Q: What is the target?

A: It is YesN, a two-component response regulator from Paenibacillus sp. JCM 10914, possibly just one domain of it.

Q: Where does the 91-residue minibinder sit, given these sequences?

Target: MLKSSVIKVDSEQGSGQRAIDLAKQYMQENYHKELSLDQISSMVYLNSVYFSQLFKQRIGVGFKEYLIHLRIDRALQLLKETDMKIAEISNVIGYDDVRHFSQIFRKKYGVTPSEYRAKI

Starting binder: NEEEEEIGKAFFEAFSPTPLGQLFASYFEAGPEGRKAIAEILDKELSKEELKGLLAMIKLMMKNFKEDGYDELKEKIKLLEELEKYIKENM

Modelled complex:
């Protein structure tokens, strides 16, 4: 296995990290949109199976959990800084179904978004 | 266990950029005949020690995909289970 067929082993370890860095940046800028594993892996020219495993190894959490983290972080800001309705926050951060958003939020924080806002 | 998971992580990093690692990646897009052929090539071309590394990698991938819970990965878990079985039976 040589340079042209492998794209250089040391480069490929750096290339793998570059792919993860690009995926993270894209997700940080676009988490409010519908994002799929296939879309992001294709954008960085990786098989989705490899991308999923690489993402977990380098980031420490899976692709789905990372997306939830980005969205929930934004939701926390909006709960603190605005009077937006819960449904509006849900939509802005990328969840079409406010019940789904509330379930995810409660799973992470033990309380609903409304309950969280009431105590801050 | 944590030691086996670390072996799987290390093997993934070393294996994925190689020609056989790229062949492994194509397993998930192949039909049944292609998957059988790829499994046979991997079994023949990898050493016994490398096959142990591959098994640790496969086990780790299945664990991580199950934890992620992404529907797109459910079929890939089944394909990994089939490959794992093949390799264990033919080592």

A: It covers a mostly helical surface, from target Val49 to Arg58, flanked by Leu37 and the stretch from Gly62 to Glu65. All structures and binding effects here are computed, not measured.

Q: How does E13Q/T18I/E72S alter the way the binder recognises the target?

A: Predicted recognition worsens sharply, leaving no reliable pose. Binder Glu13 hydrogen-bonds to target Gln57 and forms a salt bridge with Arg58, which neutral glutamine cannot keep. Binder Thr18 has no steady contact, and Glu72 lies near the like-charged target Asp38. The lost bridge may contribute, but no substitution is isolated.

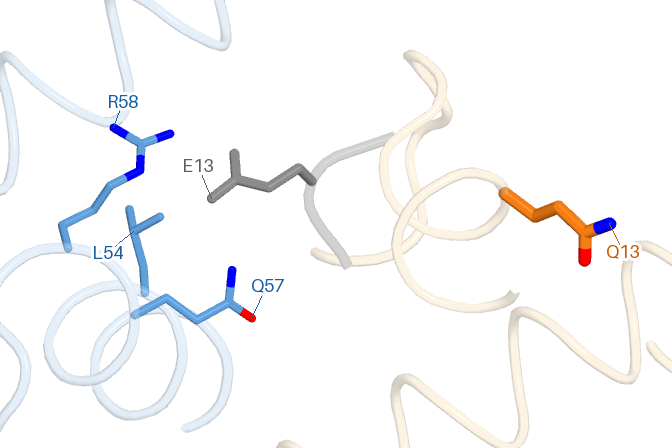
E13Q overlaid on the parent's pose near target Leu54, Gln57 and Arg58, with the old side chain gray, the new one orange and target residues blue. Each close-up shows one of several predicted models, with close polar atoms joined by dashes; only those that persist from model to model count as bonds in the text.

Q: Would F12R/S16R/G21P be preferred over the parent?

A: No, the parent is predicted to bind far better, and the mutant has no dependable placement. In the binder's first helix, Phe12 rests against target Tyr50, Gln53, Leu54 and Gln57, while Ser16 touches Tyr50. The backbone of binder Gly21 hydrogen-bonds to that tyrosine too. Two long, charged side chains and a rigid proline could each disturb this patch.

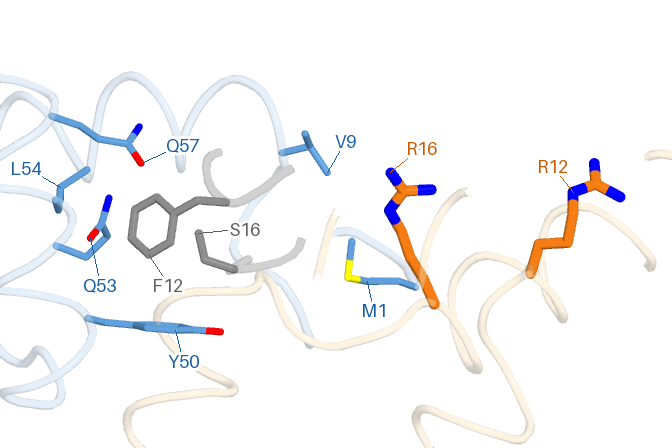
F12R and S16R overlaid on the parent's pose near target Tyr50, Gln53, Leu54 and Gln57.

Q: Is F12N/N64E likely to harm binding?

A: Yes, it is likely very harmful, with no convincing complex. Asparagine offers little of Phe12's nonpolar surface. In the fourth helix, binder Asn64 hydrogen-bonds to target Gln53 and touches Lys56, and longer, charged glutamate may not reproduce that fit.

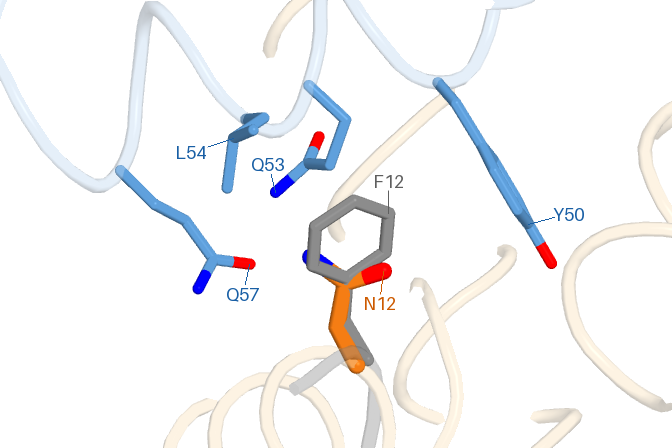
F12N overlaid on the parent's pose near target Tyr50, Gln53, Leu54 and Gln57.

Q: What does F65R/D68E do to recognition?

A: It is predicted to become much worse, and the pose is uncertain. Binder Phe65 covers target Val49, Ser52 and Gln53, while Asp68 touches Gly62 and hydrogen-bonds to the Lys64 backbone. Arginine may bury a charge, and glutamate may overreach.

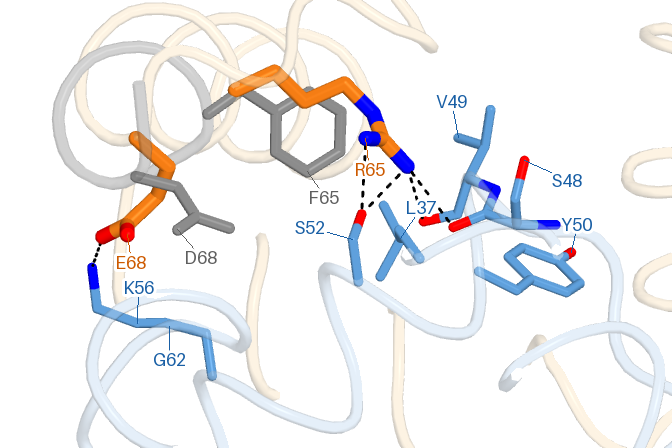
F65R and D68E near target Val49, Ser52, Lys56 and Gly62.

Q: Would F12S/A25I engage the target better than the parent?

A: No, modelled binding is far weaker, without a trustworthy pose. Serine probably leaves the space of binder Phe12 largely empty. In the second helix, Ala25 touches target Asn47 and Tyr50, but isoleucine's own effect there cannot be separated.

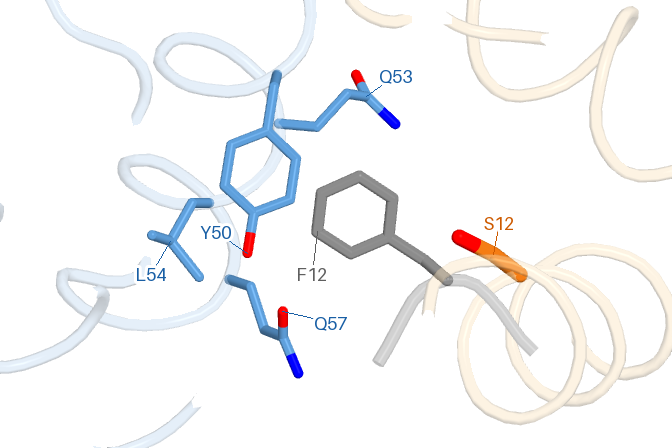
F12S near target Tyr50, Gln53, Leu54 and Gln57.

Q: Is K76D likely to be harmful?

A: No, it is likely beneficial, and becomes the parent. This fifth-helix position touches target Val49 with either side chain. Elsewhere, the binder's Gly69 backbone gains a hydrogen bond to target Lys64, Tyr70 gains one to the Phe63 backbone, and Leu73 meets Ser48. The shorter, oppositely charged residue may help this region settle, though its own contact does not explain the gain.

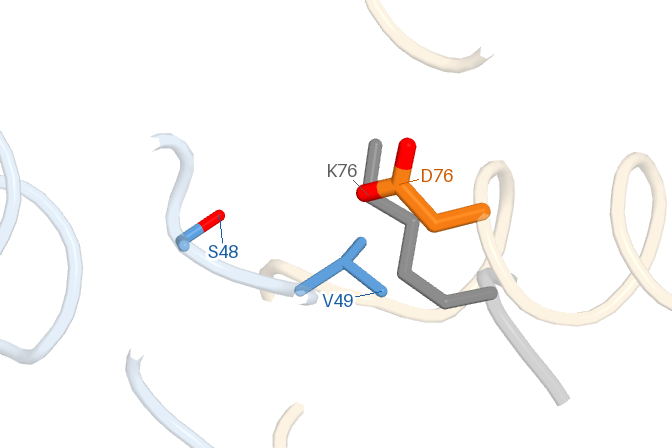
K76D beside target Ser48 and Val49.

Q: How does F12H/F65D affect recognition?

A: Predicted recognition deteriorates greatly, with no credible docking. Both binder phenylalanines flank target Gln53. Histidine is smaller and more polar, and aspartate would bring a charge against target Val49, so both nonpolar contacts plausibly suffer.

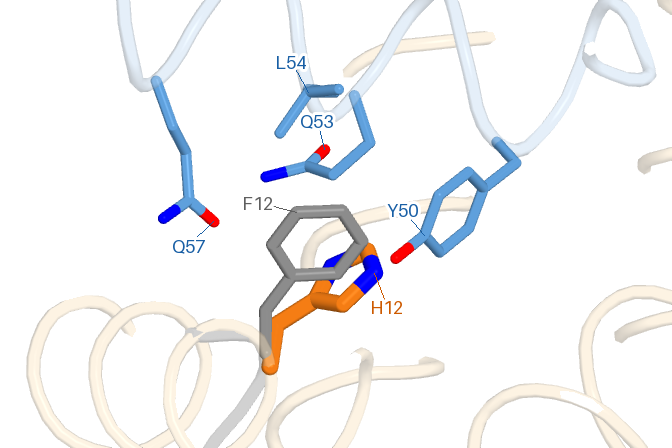
F12H overlaid on the parent's pose near target Tyr50, Gln53, Leu54 and Gln57.

Q: Would E29D/E40K be preferred?

A: No, the two designs are predicted to bind about equally, so the parent stays. Binder position 29 only grazes target Asn47 with either acid, and position 40 makes no lasting contact with either charge.

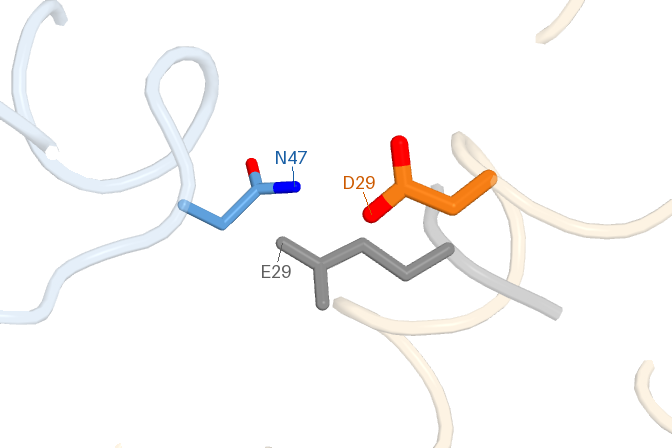
E29D beside target Asn47.

Q: Is A25Y/L79K likely to hurt binding?

A: No, it likely helps, and both substitutions carry forward. Binder Ala25 has a backbone hydrogen bond to target Asn47, whereas Tyr25 lies against Val9, Val49 and Tyr50. Binder Glu72 also gains a hydrogen bond to the target's Leu37 backbone. Position 79 stays out of steady contact, so the ring's added coverage is the likelier cause, although it is not isolated.

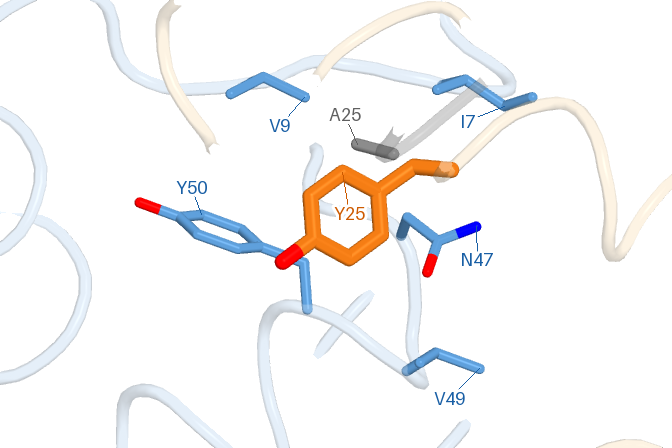
A25Y near target Val9, Asn47, Val49 and Tyr50.

Q: How does K9Q/E13Q/P17N change recognition?

A: It worsens in the prediction. Binder Lys9 contacts target Gln57 and makes a backbone hydrogen bond to it, while Gln9 merely brushes it. Binder Gln13 still touches Gln57 but loses that position's hydrogen bond and its Arg58 salt bridge. Binder Asn17 trades proline's contact with target Ser11 for several faint ones. Together these probably loosen the first helix's hold.

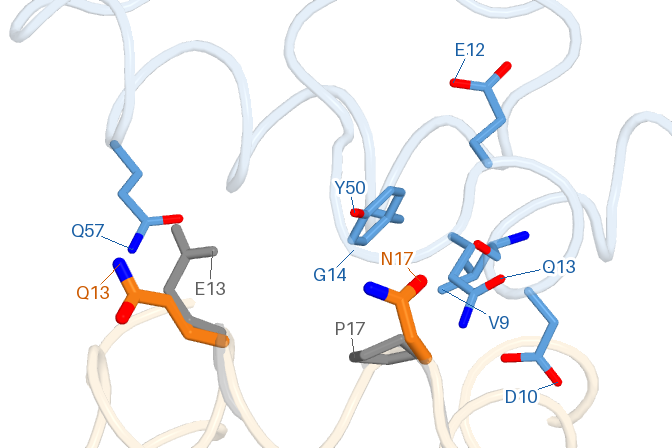
P17N and E13Q near target Val9, Asp10, Glu12, Tyr50 and Gln57.

Q: Would F12L/D71F/L73M be favored over the parent?

A: No, the parent is expected to bind much better. Binder Leu12 keeps only target Gln53 of phenylalanine's partners, suggesting that being hydrophobic is not enough. Binder Met73 keeps target Leu37 but loses Ser48, and Phe71 lacks aspartate's faint contact with Lys64. Binder Phe65 also loses target Ser52 and Gln53.

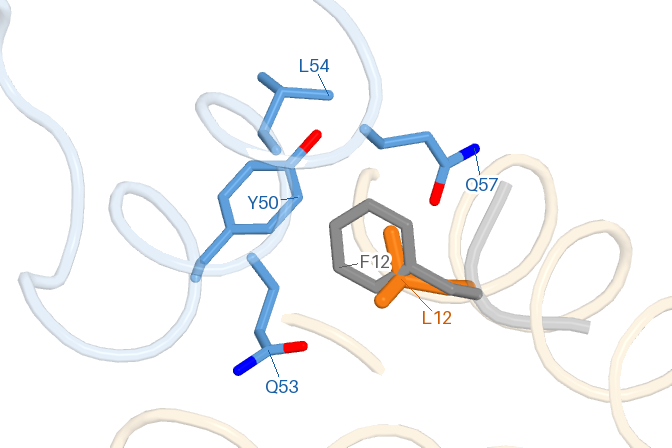
F12L near target Tyr50, Gln53, Leu54 and Gln57.

Q: Is E29D/A30M/Y70N likely to be detrimental?

A: No, it is likely beneficial, and becomes the parent. Binder position 29 still skims target Asn47, and position 30 has no steady contact. In the loop, binder Asn70 keeps target Lys64 but gives up tyrosine's contacts with Leu37 and Phe63. Binder Asp68 now meets target Gly62 and Lys64 and hydrogen-bonds to the latter's backbone, losing a salt bridge to Lys56. Binder Lys9 loses its hydrogen bond to Gln57, and Tyr25 leaves Val9. A smaller loop residue may let Asp68 seat better, but credit remains shared.

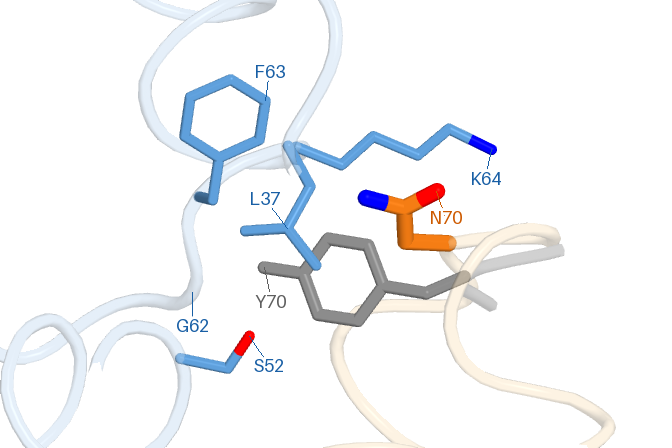
Y70N near target Leu37, Gly62, Phe63 and Lys64.

Q: How does F12R alone alter recognition?

A: Predicted recognition worsens greatly. Binder Arg12 retains only target Gln53, losing Tyr50, Leu54 and Gln57. The pose shifts, breaking the bridge from binder Glu13 to target Arg58 and the hydrogen bond from binder Asn64 to target Gln53. This single substitution suggests that the nonpolar ring holds the surrounding polar contacts in register.

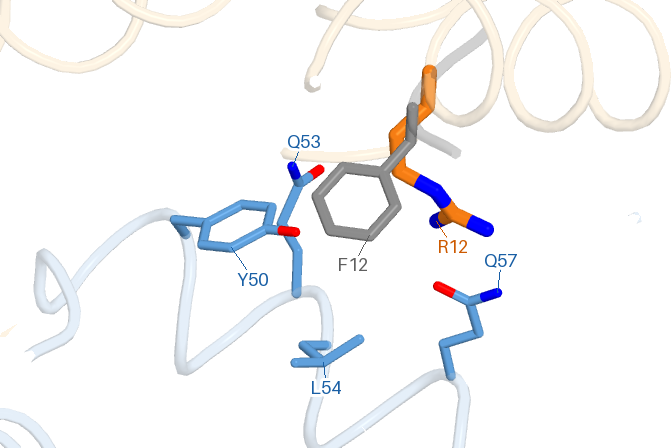
F12R near target Tyr50, Gln53, Leu54 and Gln57.

Q: Would D68N/N70Q be preferred?

A: No, the parent is predicted to bind far better. Binder Asp68 hydrogen-bonds to the backbone of target Lys64 and Glu65, whereas Asn68 only skims Gly62 and Lys64. Binder Gln70 makes just glancing contacts, and the pose moves. A carboxylate probably accepts those backbone hydrogen bonds better than an amide, though the longer residue at 70 may contribute.

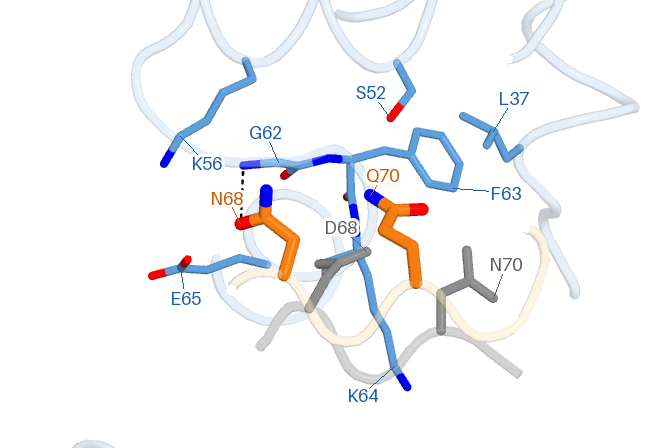
D68N and N70Q near target Leu37, Gly62, Phe63, Lys64 and Glu65.

Q: Is D68I likely to harm binding?

A: Yes, it is likely very harmful, and no reliable pose remains. Isoleucine's side chain cannot accept hydrogen bonds, so it presumably leaves the target's Lys64 and Glu65 backbone without a partner. Here the loss belongs to binder position 68 alone.

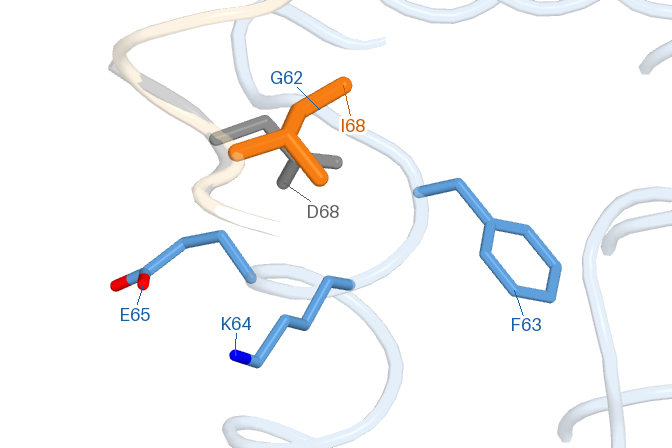
D68I overlaid on the parent's pose near target Gly62, Phe63, Lys64 and Glu65.

Q: What does E72Y/D76I do to recognition?

A: Modelled recognition worsens. Despite the like charge of target Asp38, binder Glu72 hydrogen-bonds to the backbone of Leu37 and Asp38. Tyrosine touches Leu37 and Ser48 but loses those bonds. Binder Ile76 still meets target Val49, while Asp68 loses its bond to Glu65 and Gly69 its bond to Lys64. The lost hydrogen bonds plausibly outweigh any relief of repulsion.

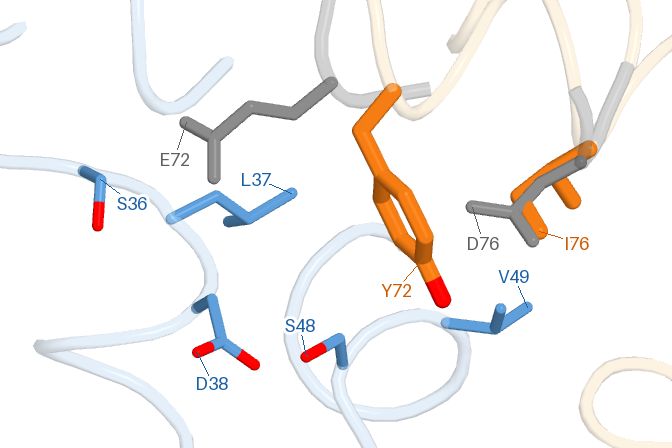
E72Y and D76I near target Ser36, Leu37, Asp38, Ser48 and Val49.

Q: Which design is best overall?

A: The one carrying A25Y/E29D/A30M/Y70N/K76D/L79K, predicted to bind far better than the start, with a confidently modelled interface.

Final binder: NEEEEEIGKAFFEAFSPTPLGQLFYSYFDMGPEGRKAIAEILDKELSKEELKGLLAMIKLMMKNFKEDGNDELKEDIKKLEELEKYIKENM

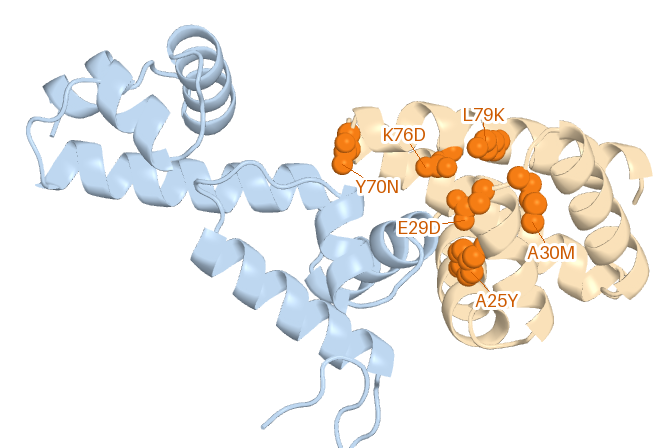
The final complex, with the target pale blue, the binder pale orange and side chains that differ from the start as orange spheres.

Q: What does this target want from a binder?

A: The predictions favor phenylalanine at binder position 12, against target Tyr50 and Leu54, and a short carboxylate at 68, facing the Lys64 and Glu65 backbone. Single substitutions support both, as they do aspartate over lysine at 76.

Evidence from combined substitutions is less certain. It favors binder Phe65 and Tyr25 around target Val49, Glu13 opposite Arg58, Glu72 against the Leu37 and Asp38 backbone, and compact Asn70 beside Lys64. The predictions argue against replacing either central phenylalanine with a smaller or charged residue, or trading backbone-binding carboxylates for amides or hydrophobic bulk.